User: What surface of flavodoxin does this 67-residue minibinder cover?

Target: MNRIGIVFYSRSGTGRVVADRLAELTRWPVHEVRDAAPRIGLYGDLRCIVDSVFKRKPAFRYAGPSLDSYDHVVLITPVWLRSLAAPMRAFLDTERPLLPAYSVICVMSGYGGFRAVDDIATVTGARPRSILLLKQYDVLAGESDAALCRFKRQILTAGQASDWADPVLPAVD

Starting binder: MSTEEELRELIEHGKNEEVRLAARRLLQAYLNGDLFKVFPGPPPNPEEFYEKVGRLALEAIKEENAQ

Predicted complex (target, then binder):
């Protein structure tokens, strides 16, 4: 693996914290998927719920490079109602033909990480190489560095040992 | 009728699979307390917050069902 890129979506900022911290540990470039329309306040909360229960693909903005310019992509996304956050769903649906081998970090406030990973795999048509589930509370408390370091190593060694590696299961769900 | 009762009606009698699945997902979130996982921080009155947001989400599903 020569080129690794980070692509994240964040509504509340926790995903941005994760992306920035991983970039500090790795020096991998970071790119953001943004909402086309803001999700602020009560109506923003409602839009998130409605998009999640209908598995909608809302408009998004992305100014990063084509994903096939990377050998591996790390996706960082919140979990909404045990599913992939809708803006990342829309992004991945659009970019799926160009998505290389990828790994995923899910940020959640509670449960549902495994179901969100299944949802991601359905949208992309392939399972992620490495999976990390992080709780929002642990990220905001600054208690995610050890997990991020292990995740970095998994990705770097997976490129070297691609003919034998078992997937590492998430530490928390 | 309560939000839960109306969601159960939509699960059974919704016009198509999309509506029935949306209602099932919302009911699951309502019963499991998952609605907090979409919002930052705990709300000041969780029961009132869940009822308000749950009702608005139910109305969105009912609107889709009526089309």
């Amino acid at each position: 693996m020569n080129r690794i890129g980070i692509v994240f979506y964040s509504r509340s900022g926790t995903g941005r914290v994760v992306a920035d911290r991983l970039a500090e540990l790795t020096r991998w470039p970071v790119h953001e998927v943004r909402d086309a329309a803001p999700r602020i306040g009560l109506y923003g909360d409602l839009r998130c719920i409605v998009d999640s229960v209908f598995k909608r693909k809302p408009a998004f903005r992305y100014a990063g490079p084509s994903l096939d310019s990377y050998d591996h992509v790390v996706l960082i996304t919140p979990v909404w109602l045990r599913s992939l956050a809708a803006p990342m769903r829309a992004f991945l649906d659009t970019e799926r033909p160009l998505l290389p081998a990828y790994s995923v970090i899910c940020v959640m406030s509670g449960y549902g990480g495994f179901r969100a990973v299944d949802d991601i795999a359905t949208v992309t048509g392939a399972r992620p190489r490495s999976i990390l589930l992080l709780k929002q509370y642990d990220v905001l408390a600054g208690e995610s560095d050890a997990a991020l370091c292990r995740f970095k190593r998994q990705i770097l060694t997976a490129g070297q040992a691609s003919d034998w590696a078992d997937p590492v299961l998430p530490a928390v769900d | 009728m309560s939000t839960e009762e109306e969601l159960r009606e939509l699960i059974e009698h919704g016009k198509n699979e999309e509506v029935r699945l949306a209602a099932r997902r919302l009911l699951q979130a309502y019963l499991n307390g998952d609605l907090f996982k979409v919002f930052p921080g705990p709300p000041p009155n969780p029961e009132e917050f869940y009822e308000k947001v749950g009702r608005l989400a139910l109305e969105a599903i009912k609107e889709e069902n009526a089309q």

Advisor: It covers a largely hydrophobic target helix bearing Asp45, Leu46, Ile49, Val53 and Phe54, along with nearby loops. The binder's Asp34 and Glu64 form salt bridges with the target's Arg82 and Arg56, respectively. All structures and effects on binding here are computed, with nothing measured.

User: Could phenylalanine 39 to asparagine give the binder a tighter hold?

Advisor: No, a far looser hold is predicted. Phe39, in a binder loop, rests against the target's Asp45 and Ile49. With asparagine, the binder has no reliable placement, perhaps because a small amide cannot replace the ring's packing. The start remains the running best.

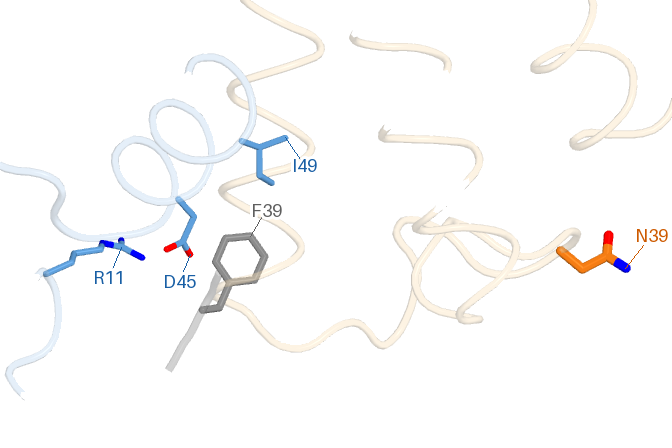
Phenylalanine 39 (gray) to asparagine (orange), overlaid on the earlier pose, with target Arg11, Asp45 and Ile49 in blue. Dashes in these pictures mark polar contacts in a single prediction; only those that persist from model to model count as bonds in the text.

User: What would you expect from asparagine 32 to leucine?

Advisor: Expect roughly unchanged binding. Either residue, on the binder's second helix, only grazes the target's Arg82, so leucine probably has little to bury itself against. Asn32 stays.

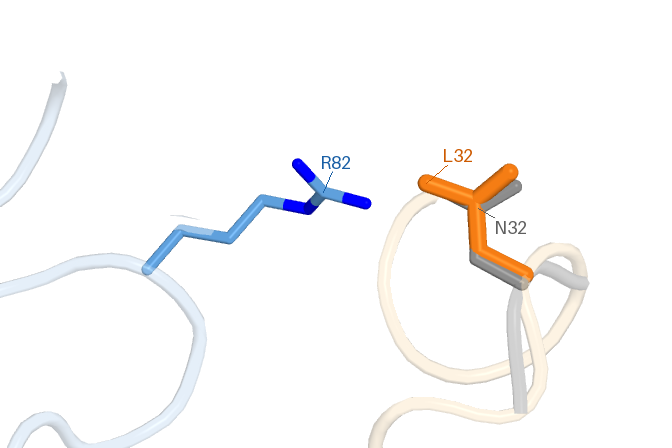
Asparagine 32 to leucine, with target Arg82.

User: Is phenylalanine 49 to tyrosine an upgrade?

Advisor: Yes, a large predicted upgrade. On the binder's fourth helix, phenylalanine hardly reaches the target's Leu42 and Asp45. Tyrosine packs against that leucine and hydrogen-bonds to the aspartate. The added hydroxyl plausibly explains the gain, which comes despite binder Val38 losing contact with target Ile49. This design becomes the running best.

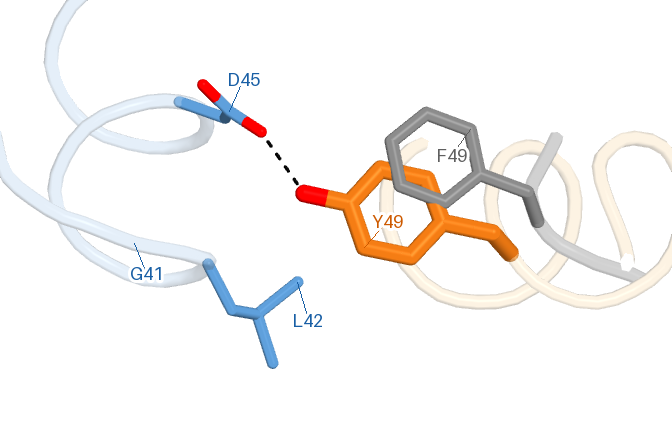
Phenylalanine 49 to tyrosine, with target Gly41, Leu42 and Asp45.

User: State whether glutamate 18 to serine is favourable or unfavourable for binding.

Advisor: Neither; it is predicted to be neutral. Glutamate, on the binder's second helix, leans on the target's Phe54, which serine only brushes. Binder Phe39 also gains contact with target Cys48. The glutamate's packing seems dispensable, but the replacement is not kept.

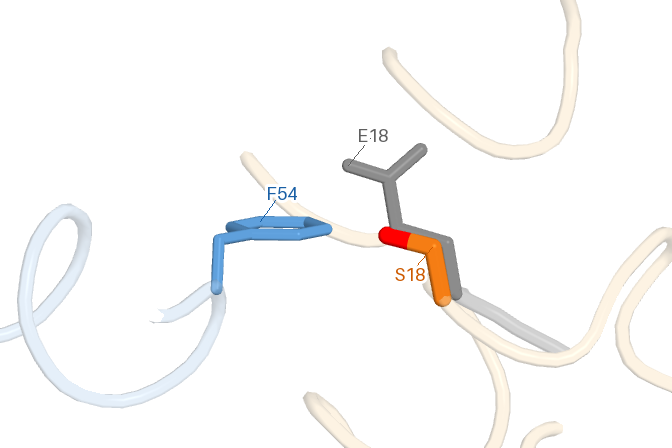
Glutamate 18 to serine, with target Phe54.

User: Would changing the binder's valine 53 to isoleucine hurt how it sticks?

Advisor: No, it is predicted to help. Valine, on the fourth helix, meets the target's Leu42 and Ile49, and isoleucine also reaches its Asp45 and Leu46. The extra carbon seems to fill space along the target helix. Among other shifts, binder Leu35 gains target Leu81, while binder Asp34 stops packing against target Arg82. Ile53 joins Tyr49 in the running best.

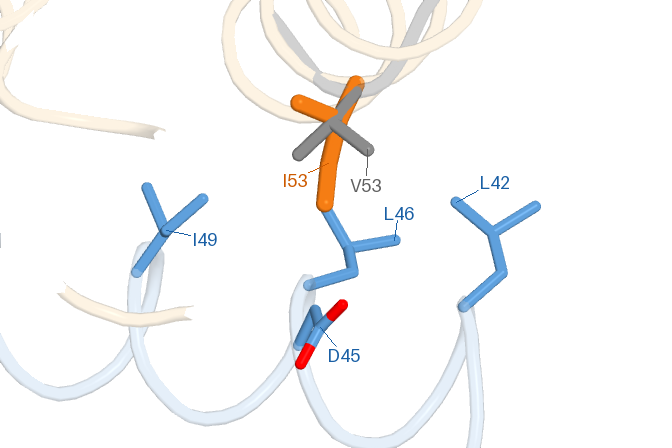
Valine 53 to isoleucine, with target Leu42, Asp45, Leu46 and Ile49.

User: Could tyrosine 49 to isoleucine tighten the binder's hold?

Advisor: No, the modelled hold is much looser. Tyrosine's packing against target Leu42 and hydrogen bond to target Asp45 give way to no lasting contact, and binder Lys52 and Leu56 lose that leucine too. Isoleucine lacks a hydroxyl and is probably too short. Tyr49 stays.

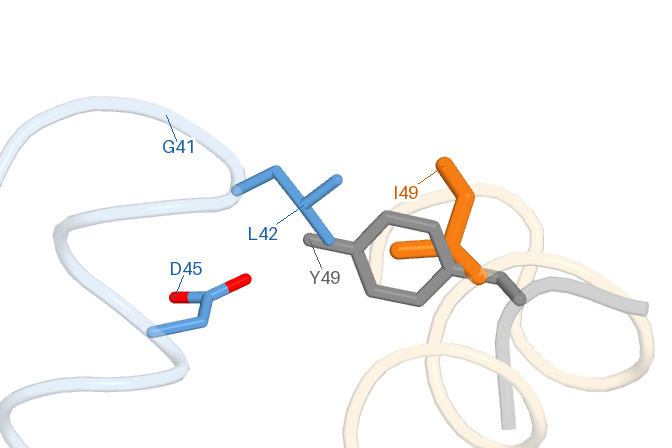
Tyrosine 49 to isoleucine, with target Gly41, Leu42 and Asp45.

User: What would you expect from isoleucine 53 to tyrosine?

Advisor: Expect much weaker binding. The new tyrosine hydrogen-bonds to target Asp45 but gives up target Leu46, and binder Tyr49 loses both its packing and its own bond to that aspartate. The bulky ring may displace its neighbour, so Ile53 stays.

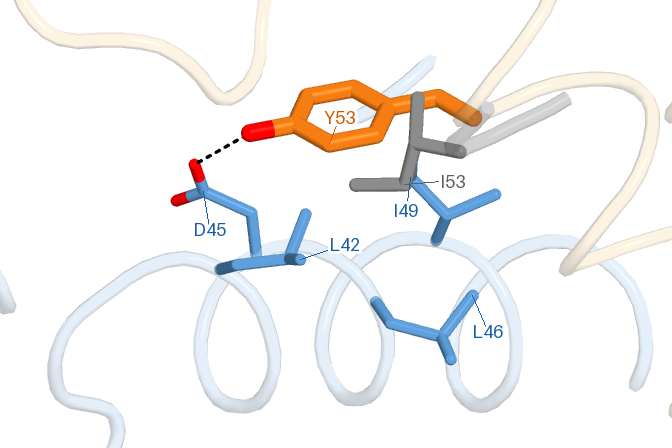
Isoleucine 53 to tyrosine, with target Leu42, Asp45, Leu46 and Ile49.

User: Is glutamine 28 to glutamate an upgrade?

Advisor: No, more of a sidegrade in the predictions. Glutamine, on the binder's second helix, scarcely meets the target's Arg115, whereas glutamate forms a salt bridge with it. The cost of taking water away from both charges may cancel their attraction. Gln28 stays.

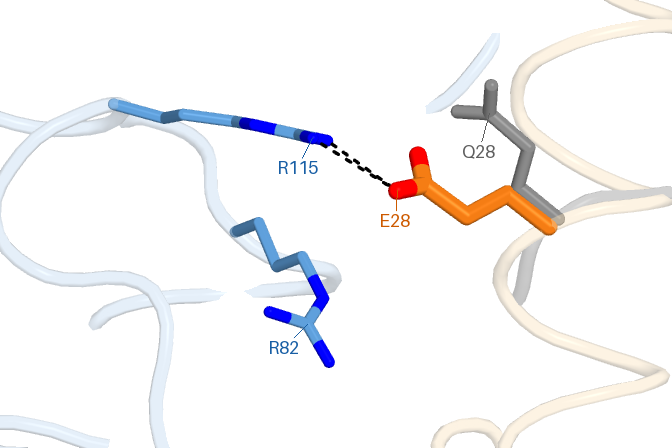
Glutamine 28 to glutamate, with target Arg82 and Arg115.

User: State whether isoleucine 61 to glutamine is favourable or unfavourable.

Advisor: Strongly unfavourable, as computed. Ile61, on the binder's fourth helix, lies against the target's Phe54. With glutamine, the binder's position becomes uncertain. A polar amide is presumably a poor partner for that ring, and Ile61 stays.

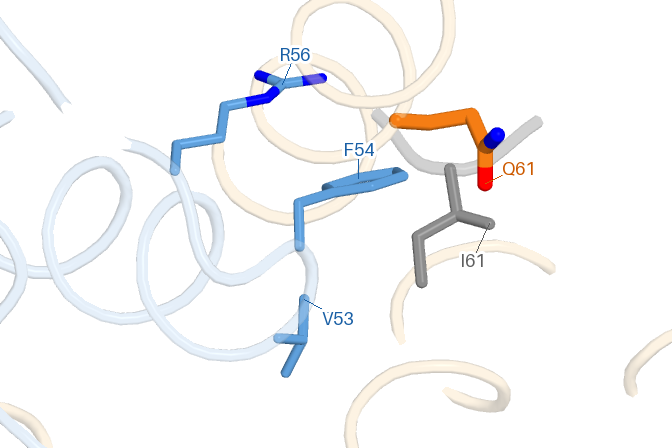
Isoleucine 61 to glutamine, overlaid on the earlier pose, with target Val53, Phe54 and Arg56.

User: Would glutamate 18 to alanine hurt how the binder sticks?

Advisor: No, no real effect is expected. Like serine, alanine reduces the packing against target Phe54 to a glancing touch, again suggesting that neither length nor charge matters much here. Glu18 stays.

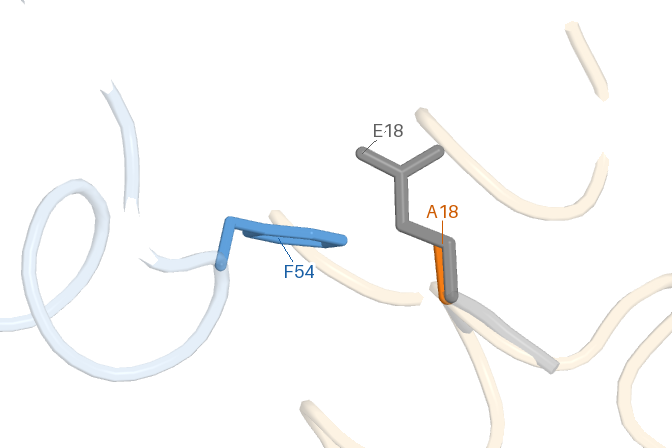
Glutamate 18 to alanine, with target Phe54.

User: Could isoleucine 61 to tyrosine give a tighter hold?

Advisor: No, the predicted hold is far looser. Isoleucine sits against target Phe54, but tyrosine yields no trustworthy arrangement of the complex, leaving no new contacts to interpret. Together with glutamine, this suggests a need for a compact, nonpolar side chain. Ile61 stays.

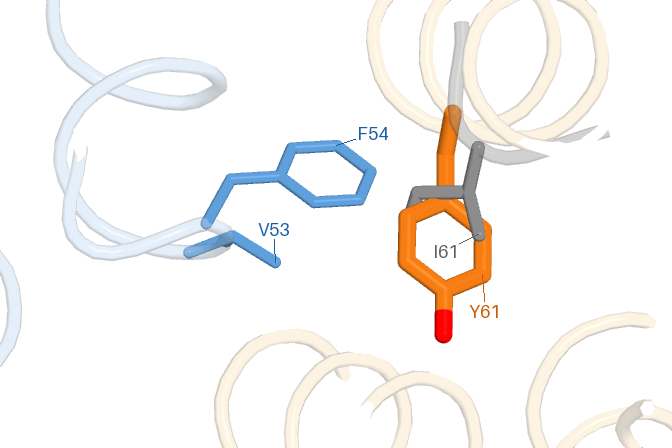
Isoleucine 61 to tyrosine, with target Val53 and Phe54.

User: What would you expect from isoleucine 53 to leucine?

Advisor: Expect much weaker binding. Leucine keeps the target's Asp45, Leu46 and Ile49 but misses its Leu42. Contacts shift elsewhere too, with binder Val38 losing its backbone hydrogen bond to target Arg11. Since the two side chains are the same size, branching probably matters: isoleucine and valine both branch next to the backbone, and both reach Leu42. Ile53 stays.

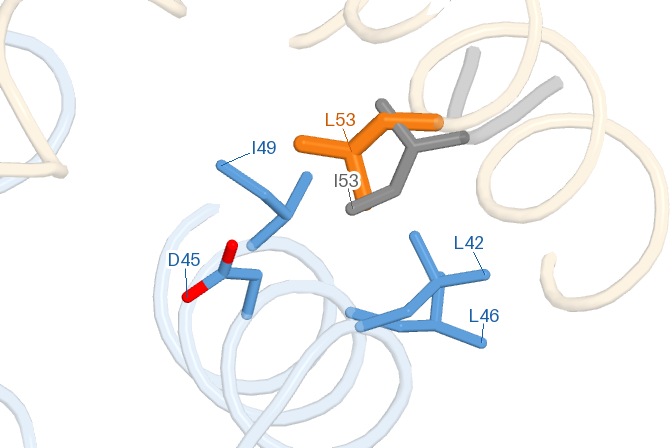
Isoleucine 53 to leucine, with target Leu42, Asp45, Leu46 and Ile49.

User: Is leucine 35 to tryptophan an upgrade?

Advisor: No, a predicted downgrade. From the binder's third helix, leucine spans the target's Ile49 and Leu81, while tryptophan keeps only the former. Binder Phe39 gains target Ile49, but binder Ala60 loses target Val50. The broad ring may fit poorly between the target's helix and loop. Leu35 stays.

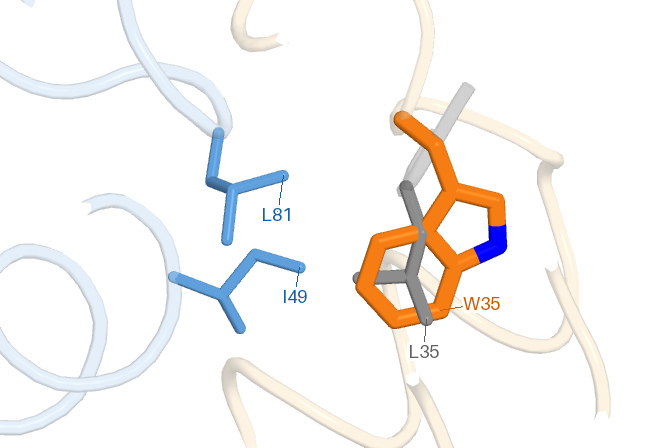
Leucine 35 to tryptophan, with target Ile49 and Leu81.

User: State whether asparagine 32 to tyrosine is favourable or unfavourable.

Advisor: Neither; the prediction looks neutral. Tyrosine skims target Arg82 just as asparagine and leucine do, suggesting a position at the rim of the interface. Binder Ala60 loses target Val50 at no apparent cost. Asn32 stays.

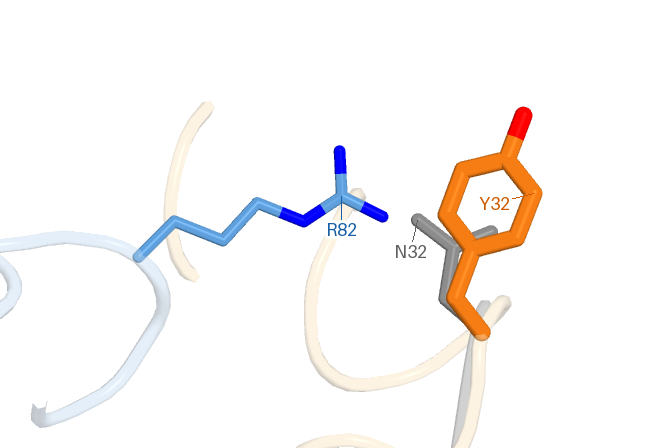
Asparagine 32 to tyrosine, with target Arg82.

User: Would tyrosine 49 to methionine hurt how the binder sticks?

Advisor: Yes, it's predicted to hurt badly. Methionine makes no stable target contact, whereas tyrosine engages the target's Leu42 and Asp45. As with phenylalanine and isoleucine, hydrophobicity alone seems insufficient here. Tyr49 stays.

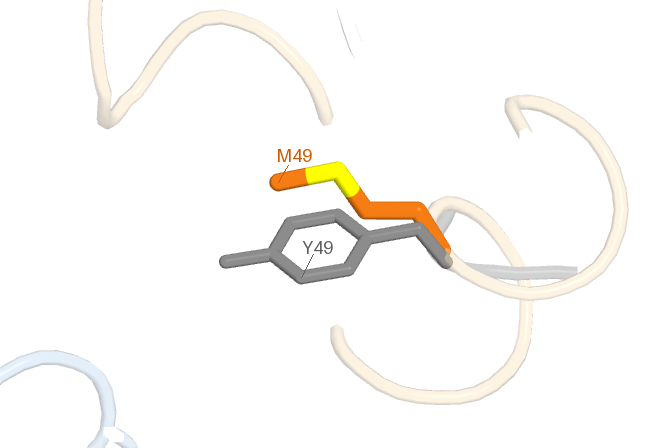
Tyrosine 49 to methionine, with the earlier binder overlaid on the new pose and no target residue near enough to draw.

User: Could alanine 22 to isoleucine give a tighter hold?

Advisor: No, a far looser hold is expected. Both residues, on the binder's second helix, contact the target's Val53 and Phe54. With isoleucine, binder Leu26 and Phe39 gain contacts, but binder Glu18 loses target Phe54, and binder Val38 loses target Cys48 and its backbone bond to target Arg11. Extra bulk in a snug spot may shift the whole binder. Ala22 stays.

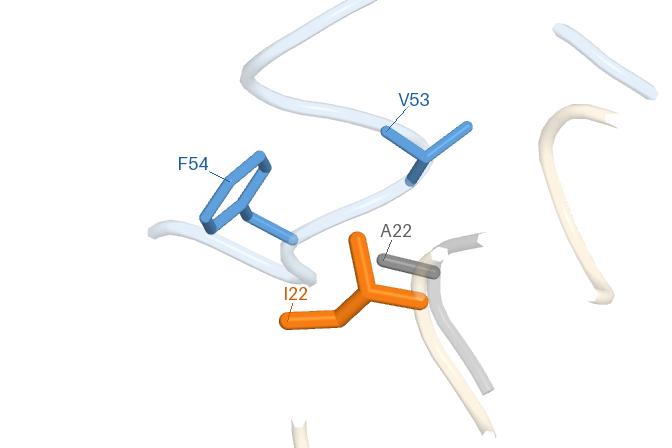
Alanine 22 to isoleucine, with target Val53 and Phe54.

User: What would you expect from lysine 37 to serine?

Advisor: Expect stronger binding. Lysine, on the binder's third helix, lies along the target's Ser109 and Gly110, with a backbone hydrogen bond to the former. Serine instead bonds to the backbone of target Leu81, and its small size may let the binder settle against that loop. Among other shifts, binder Leu26 and Asp34 gain packing against target Val53 and Arg82, respectively, and binder Val38 trades target Leu81 for Asp45. Ser37 enters the running best.

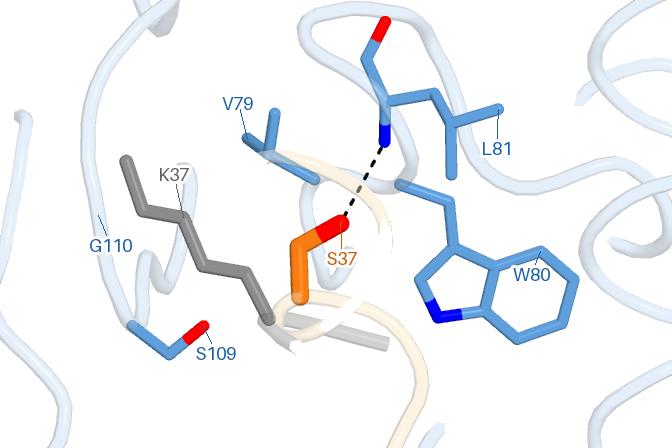
Lysine 37 to serine, with target Val79, Trp80, Leu81, Ser109 and Gly110.

User: Which design is best overall?

Advisor: The one combining phenylalanine 49 to tyrosine, valine 53 to isoleucine and lysine 37 to serine. It is predicted to bind far better than the start, with a confidently modelled interface.

Its sequence: MSTEEELRELIEHGKNEEVRLAARRLLQAYLNGDLFSVFPGPPPNPEEYYEKIGRLALEAIKEENAQ

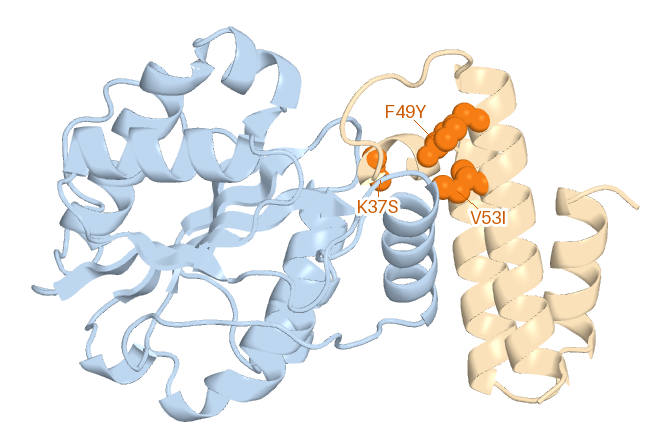
The final complex, with the target pale blue, the binder pale orange and the replaced side chains Ser37, Tyr49 and Ile53 as orange spheres.

User: What does this target want from a binder?

Advisor: The predictions favour closely fitted nonpolar side chains along the target helix. On the binder, that means isoleucine at 53, leucine at 35 and phenylalanine at 39, with a small alanine at 22 and a compact isoleucine at 61 against target Phe54. They also favour well-placed hydroxyls: tyrosine at binder position 49 for target Asp45, and serine at 37 for the backbone of target Leu81. Binder positions 18, 28 and 32 seem indifferent to the replacements tried, even one that adds a salt bridge.

The predictions argue against extra bulk at binder position 22, large rings at 35, 53 or 61, and polar amides at 39 or 61. Even hydrophobic residues need the matching shape and chemistry, so they also disfavour leucine at 53 and purely nonpolar side chains at 49.